The target was ferrous iron transport protein A from an Acidobacteriota bacterium, with this sequence: MHLVSSSDGHRPLSSLREGEHGVVVEMRAPEPGRADRLLALGVTPGARVTMVQTFPGVVFLCDQTKLAVERRVADAILVGPRWNRS

The starting design was a 92-residue minibinder: SPGPGYELIASARRGPDGRLAAVIIYIDKDSGLHIEIRIEVPPDASEETVRRVLDLMVDVHREPTPEAILELVRETVSKLPGVKLEINIRNN

Predicted complex (target, then binder):
Amino acid sequence: MHLVSSSDGHRPLSSLREGEHGVVVEMRAPEPGRADRLLALGVTPGARVTMVQTFPGVVFLCDQTKLAVERRVADAILVGPRWNRS
Amino acid sequence: SPGPGYELIASARRGPDGRLAAVIIYIDKDSGLHIEIRIEVPPDASEETVRRVLDLMVDVHREPTPEAILELVRETVSKLPGVKLEINIRNN
């Protein structure tokens, strides 16, 4: 049995509960261009995120931007703990 | 259960001048259909207008097709005086 915490404590943005915070670590985007589009919208490594809601899409705050994405896109955004010194 | 063959991203950001800029991007990876919807809300817009645009960004995720998304966006924005709408559609 493996736990939800995988490599280095990173987890999908979609796993955050409402009001929970995280820091973007990376994006696993096999589709061409997705990472570039997310970067252009402010979803960059180091950006602070707050989960707002998960239905009908995943809504989150990312610095000064509110985003709404499908769950599968949020699954591809890996976040770490708010204290990302390590 | 929706098809894994498309991507839908919506974002909104309030600029320093008080304008709200919203962007909705739909990409069908199989067909190459790319739809970019830009909505600009003036800084003097009512709180109701701002709220309706923010709700729209979430509501598009309930629509099953790009045609339904476009219909919802046009219908909603047409009732919001002063809000600018630009739609760009392309296929690869």
């Amino acid at each position: 049995m493996h736990l939800v915490s995988s490599s280095d404590g990173h987890r999908p943005l979609s796993s955050l509960r409402e009001g929970e915070h995280g820091v973007v670590v990376e994006m696993r985007a096999p589709e061409p261009g997705r990472a570039d589009r997310l970067l252009a919208l402010g979803v960059t490594p180091g950006a602070r995120v707050t989960m707002v809601q998960t239905f009908p899409g995943v809504v989150f705050l990312c610095d000064q931007t509110k985003l709404a994405v499908e769950r599968r896109v949020a699954d591809a955004i890996l976040v770490g703990p708010r204290w990302n010194r390590s | 259960s929706p098809g894994p063959g498309y991507e839908l991203i919506a974002s909104a950001r309030r600029g320093p001048d008080g304008r709200l800029a919203a962007v909705i991007i739909y990409i069908d990876k199989d067909s190459g259909l790319h739809i970019e919807i830009r909505i600009e809300v003036p800084p003097d817009a009512s709180e109701e207008t701002v709220r309706r645009v923010l709700d729209l960004m979430v509501d598009v995720h309930r629509e099953p097709t790009p045609e339904a998304i476009l219909e919802l966006v046009r219908e909603t924005v047409s009732k919001l005086p002063g809000v600018k709408l630009e739609i760009n559609i392309r296929n690869n």

The site centered on a target β-strand, whose Lys66 and Ala68 formed backbone hydrogen bonds with the binder's first strand. On one side, a target helix offered positively charged Arg34 and Arg37 and hydrophobic Leu38 and Leu41. On the other, the binder's first helix rested against a target loop containing Pro56. All structures and binding outcomes described here were computed from models of the complex, not measured. Substitutions always refer to the binder.

## Variant 1: L8F, S11V, R62W

Binder Leu8 had touched target Glu70, Ser11 had met target Leu41 and Leu67, and Arg62 had rested on target Pro56. With L8F, S11V and R62W, the variant was predicted to bind far more weakly than the starting design. It had no reliable placement on the target, so contacts could not explain the loss.

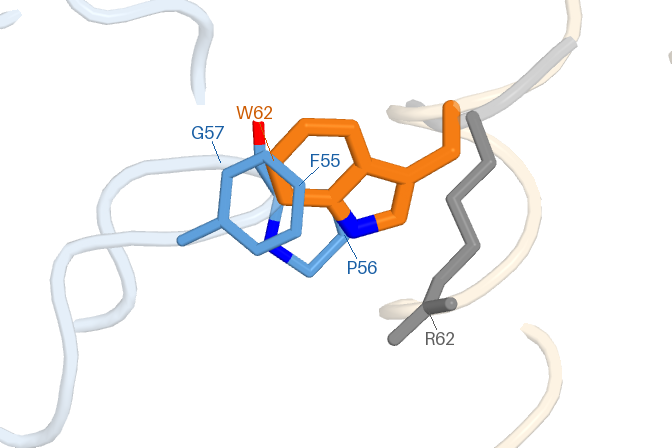
R62W overlaid on the earlier pose near target Phe55, Pro56 and Gly57, with the old side chain gray, the new one orange and target residues blue. Throughout, dashed lines are the polar contacts of just the one model drawn; some don't hold up in repeat predictions, and the text doesn't count them.

## Variant 2: S11V, A22V

S11V again replaced the serine beside target Leu41 and Leu67, now with A22V at a position lacking stable target contact. The predicted effect was positive, and this became the current lead. Binder Val11 met both leucines, while Val22 made no lasting contact. Valine probably suited the hydrophobic patch better than serine, although neither substitution was tested alone.

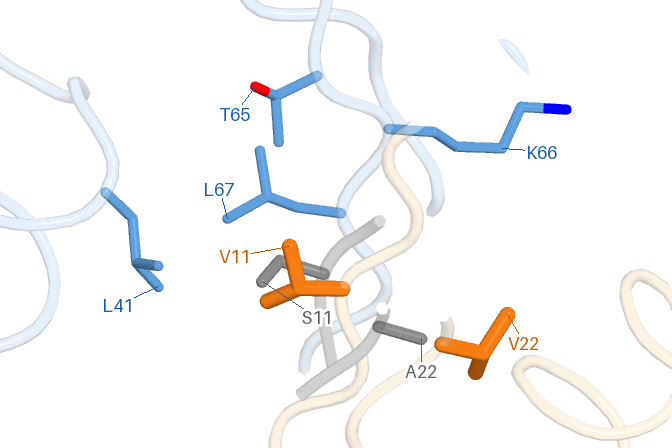
S11V and A22V, with target Leu41, Thr65, Lys66 and Leu67.

## Variant 3: L8A, R62M

L8A and R62M changed the residues lying against target Glu70 and Pro56, respectively. The result was expected to be a much weaker binder than the current lead. Binder Met62 still reached the proline, but Ala8 only grazed the target, and binder His61 lost its hydrogen bond to target Glu70. Looser packing around that glutamate may have contributed.

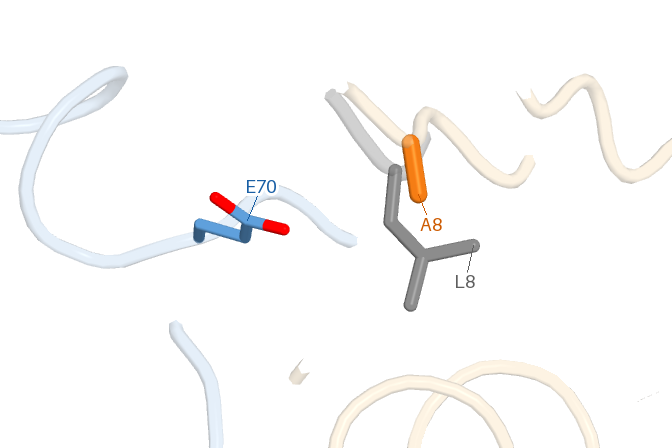
L8A beside target Glu70.

## Variant 4: L8A, A12T, R62Q

L8A and R62Q revisited those contacts, while A12T altered a residue whose backbone paired with target Lys66. By the model, this variant was far less likely to bind. No dependable arrangement of the complex emerged, leaving the cause unresolved.

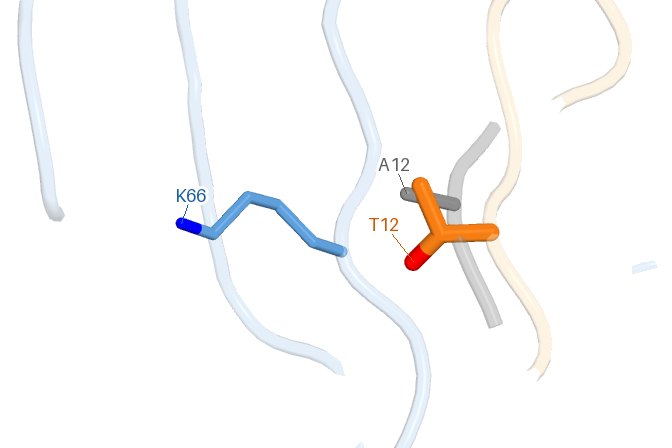
A12T overlaid on the earlier pose beside target Lys66.

## Variant 5: A10R, K29I

A10R replaced the backbone partner of target Ala68. K29I removed a lysine that formed a salt bridge with target Glu31 but also lay near target Arg34 and Arg72. The predicted effect was strongly negative, and the binder's position became uncertain. A long arginine might have crowded the paired strands, though the lost salt bridge could also have mattered.

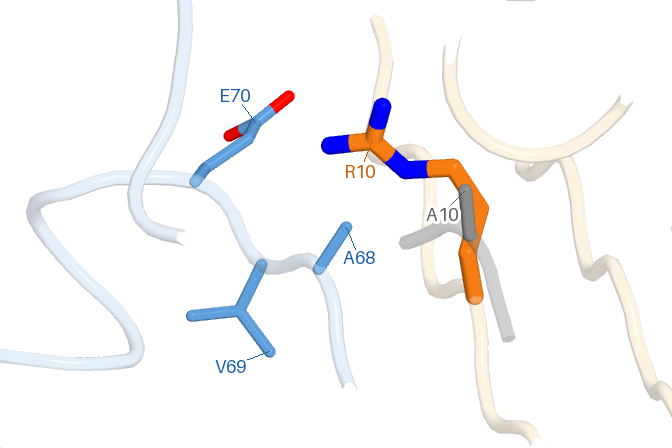
A10R with target Ala68, Val69 and Glu70.

## Variant 6: L8F, A12S

L8F enlarged the side chain against target Glu70, and A12S added a hydroxyl opposite target Lys66. Binding was predicted to be much weaker. Without a trustworthy model of the complex, neither substitution could be singled out.

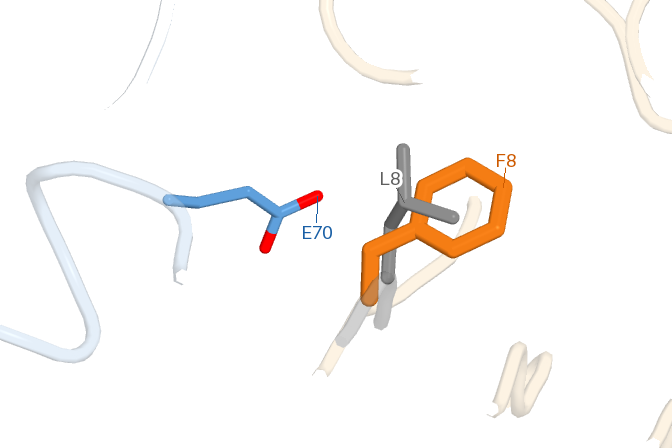
L8F next to target Glu70.

## Variant 7: M57L, H61N

M57L and H61N both fell in the binder's first helix. Its Met57 had touched target Lys66 and Leu67, while its His61 had nestled among target Pro56, Gly57, Ala68, Val69 and Glu70, hydrogen bonding to the alanine's backbone and the glutamate. This variant was expected to be a far weaker binder and had no convincing docked position. Asparagine may have been too small to replace the ring.

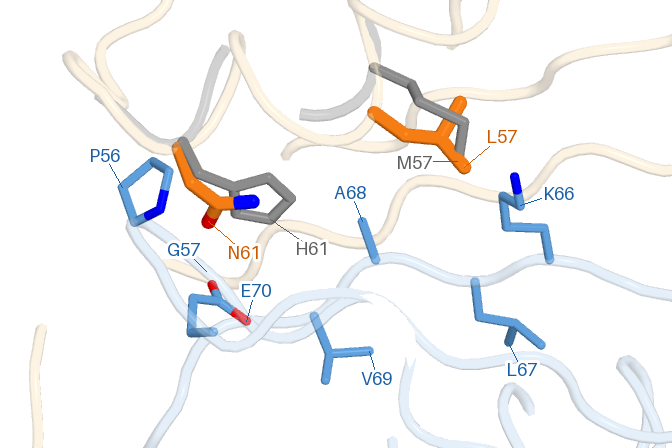
H61N and M57L, with target Pro56, Gly57 and Lys66 through Glu70.

## Variant 8: A12V, R62M

A12V placed a branched side chain opposite target Lys66, and R62M replaced the arginine on target Pro56. The model made binding much less likely and gave no clear interface to interpret. Every variant lacking binder Arg62 had fared poorly, but always with other substitutions present.

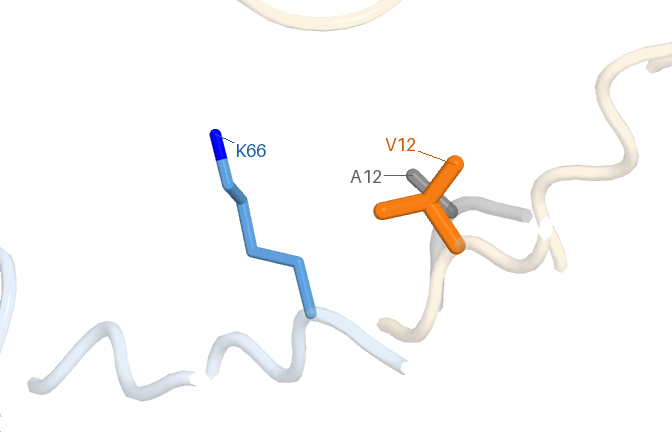
A12V near target Lys66.

## Variant 9: I27Y, K29H

I27Y changed the isoleucine against target Arg37, while K29H replaced the salt-bridge partner of target Glu31. The predicted effect was negative. Binder Tyr27 made no stable contact, and His29 only brushed those two target residues, suggesting that packing and charge pairing had been given up for little return.

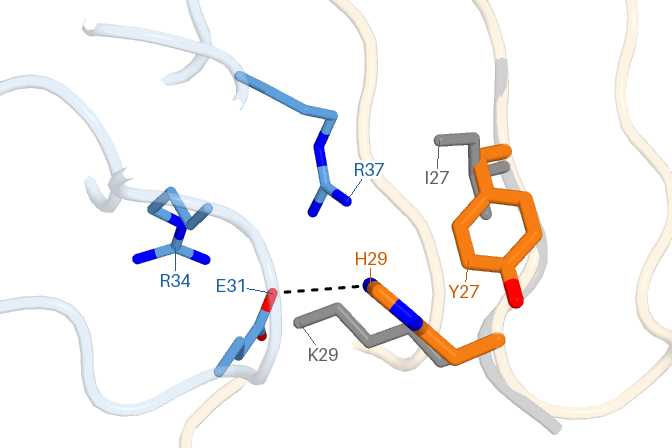
K29H and I27Y, with target Glu31, Arg34 and Arg37.

## Variant 10: L8K, A12E

L8K and A12E introduced charges where leucine had touched target Glu70 and alanine had paired with target Lys66. Predicted binding was essentially unchanged, so the current lead stayed. Each new side chain formed a salt bridge with its target neighbor, but hydrogen bonds from binder Arg13 to target Thr65 and binder His61 to target Glu70 disappeared. Gains and losses may have canceled.

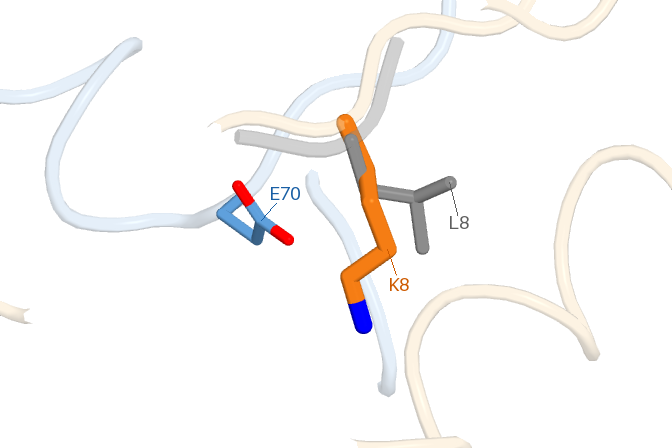
L8K alongside target Glu70.

## Variant 11: A12W, H61I

A12W put a large ring opposite target Lys66, and H61I removed the ring between the target's Pro56 loop and strand. The variant was predicted to bind far more weakly, with no settled placement. Either tryptophan's bulk or isoleucine's branched shape could have disturbed the fit.

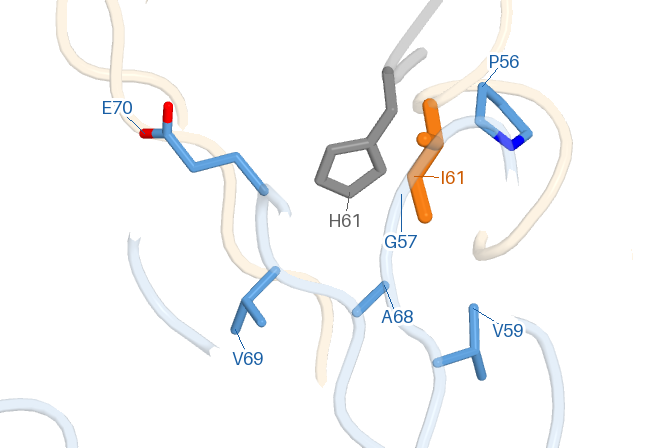
H61I among target Pro56, Gly57, Val59 and Ala68 through Glu70.

## Variant 12: D59N, H61F

D59N neutralized a residue with no persistent target contact, while H61F replaced the histidine hydrogen bonded to target Ala68 and Glu70. Expected to be a much stronger binder, this variant became the current lead. Binder Phe61 kept all five of histidine's target neighbors without those hydrogen bonds, and binder Tyr6 and Leu8 gained contacts with target Glu70. A larger, nonpolar ring plausibly filled the space better, although D59N may also have contributed.

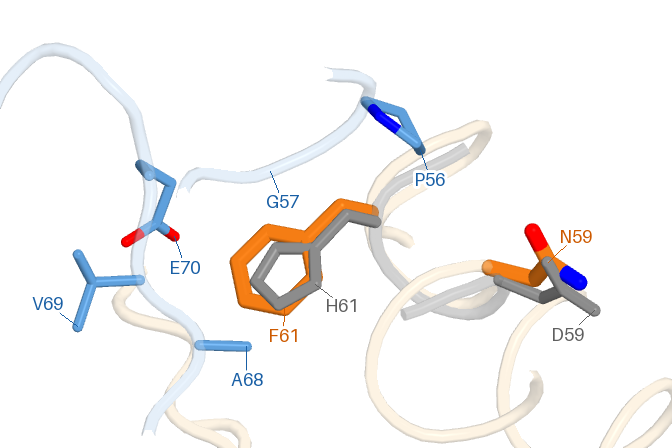
H61F and D59N, with target Pro56, Gly57 and Ala68 through Glu70.

## Variant 13: K29R, F61K

K29R retained the positive charge beside target Glu31, and F61K replaced the ring between target Pro56 and Val69. The predicted effect was sharply negative, and no reliable complex emerged. Burying a charged lysine where phenylalanine had sat would probably have been costly.

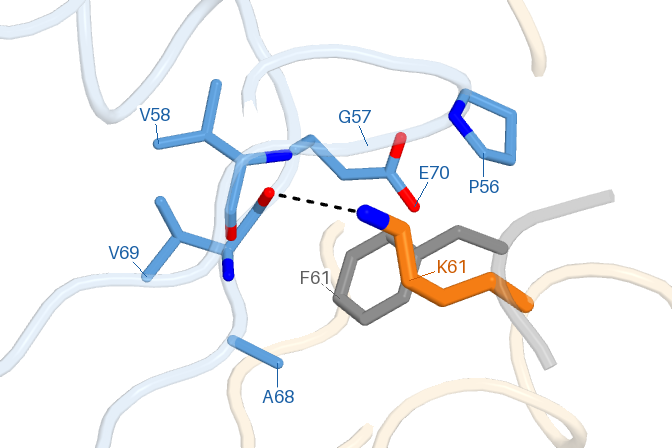
F61K with target Pro56 through Val58 and Ala68 through Glu70.

## Variant 14: P4Y, V11Q, R13S

P4Y, V11Q and R13S altered residues touching target Arg72, Leu41 and Thr65, respectively. By the model, the variant was about as likely to bind as the current lead, which was retained. Binder Tyr4 kept the arginine contact, Gln11 reached target Leu41 and Leu67, and Ser13 lost the hydrogen bond to the threonine. These positions seemed tolerant, though opposing effects could have been hidden.

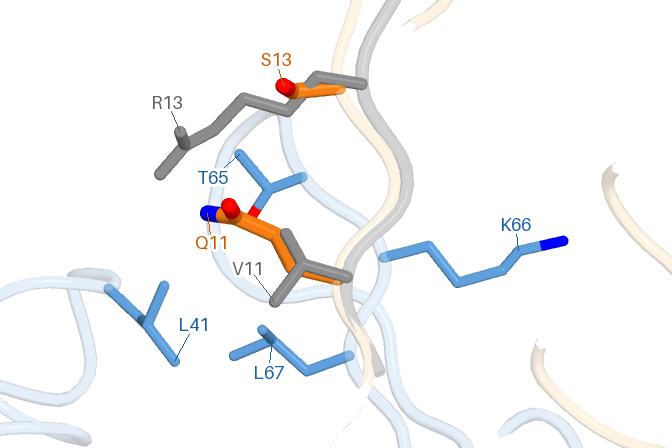
V11Q and R13S, with target Leu41 and Thr65 through Leu67.

## Variant 15: E7D, K29E, A68K

E7D shortened an acidic side chain that bridged target Arg34 and Arg37 but lay near target Glu31. K29E reversed the charge near target Glu31, Arg34 and Arg72, and A68K changed a residue without stable target contact in the binder's second helix. The variant was predicted to bind more tightly and became the current lead. Binder Asp7 kept both salt bridges while avoiding the glutamate. Binder Glu29 gained a bridge to target Arg34, despite lying near target Glu31. Better overall charge matching was a plausible explanation, though the three effects were not separated.

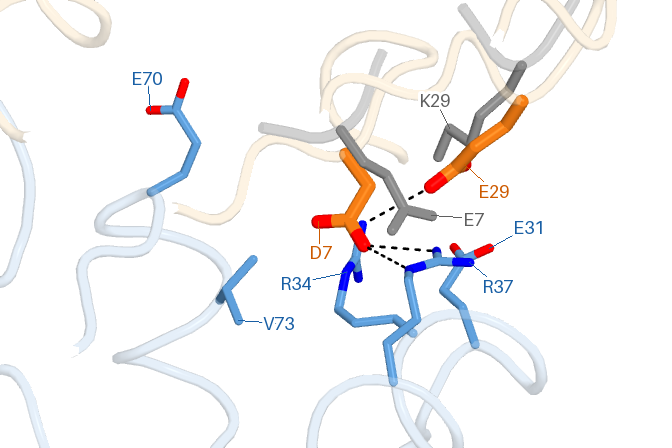
E7D and K29E, with target Glu31, Arg34, Arg37, Glu70 and Val73.

## Variant 16: E29K, F61L, P64M

E29K removed that new bridge to target Arg34, F61L replaced the ring spanning the target's loop and strand, and P64M changed a proline that skimmed target Glu70. A far weaker binder was expected. Binder Lys29 again faced like charges, Leu61 missed target Pro56 and Glu70, and Met64 made no lasting contact. Repulsion and incomplete packing may both have played a part.

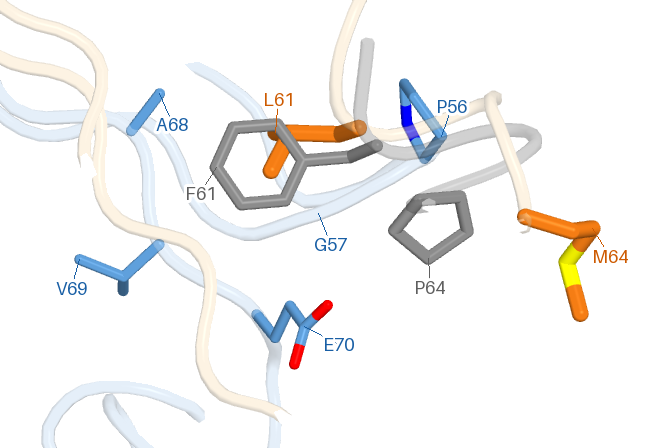
F61L and P64M, with target Pro56, Gly57 and Ala68 through Glu70.

## Variant 17: A10S, I27M, F61H

A10S changed the backbone partner of target Ala68, I27M altered the residue against target Arg37, and F61H restored histidine beside target Pro56. The predicted effect was strongly negative. Binder Ser10 and Met27 preserved their predecessors' contacts and His61 regained its hydrogen bonds, but binder Glu29 lost its salt bridge. The result fitted a preference for phenylalanine over histidine without isolating it.

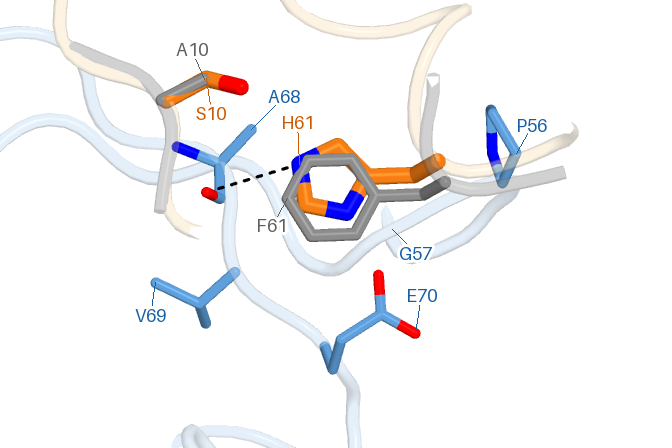
F61H and A10S, with target Pro56, Gly57 and Ala68 through Glu70.

## The final design and its interface

Variant 15 was the best overall and was predicted to bind far more tightly than the starting design. It carried E7D, S11V, A22V, K29E, D59N, H61F and A68K.

Its sequence was: SPGPGYDLIAVARRGPDGRLAVVIIYIDEDSGLHIEIRIEVPPDASEETVRRVLDLMVNVFREPTPEKILELVRETVSKLPGVKLEINIRNN

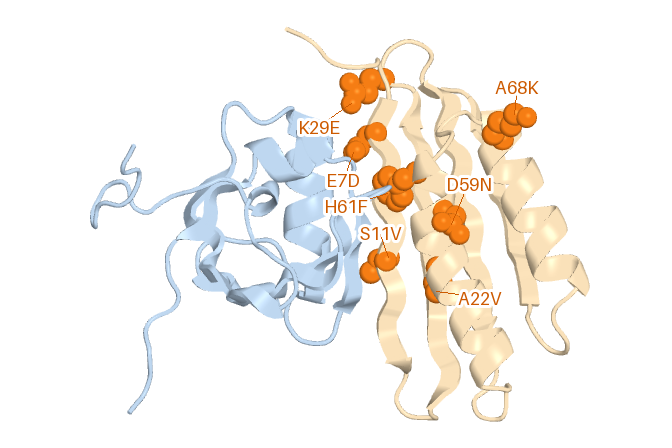
The final complex, with the target pale blue, the binder pale orange and side chains that differ from the start as orange spheres.

The predictions favored a binder strand whose positions 10 and 12 paired with the backbone of target Ala68 and Lys66. Alanine served at both, and glutamate at 12 was tolerated alongside lysine at 8. Valine suited binder position 11 against target Leu41, though glutamine also appeared acceptable. Near target Arg34 and Arg37, the preferred binder combination was acidic residues at 7 and 29 with isoleucine at 27.

On the binder's helix, the predictions favored phenylalanine at 61, lodged between the target's Pro56 loop and strand, with binder Val58 and Arg62 also against that proline. They argued against non-aromatic residues at 61, replacing Arg62, and alanine or phenylalanine at 8. Because every variant combined substitutions, these preferences remained inferences about individual positions.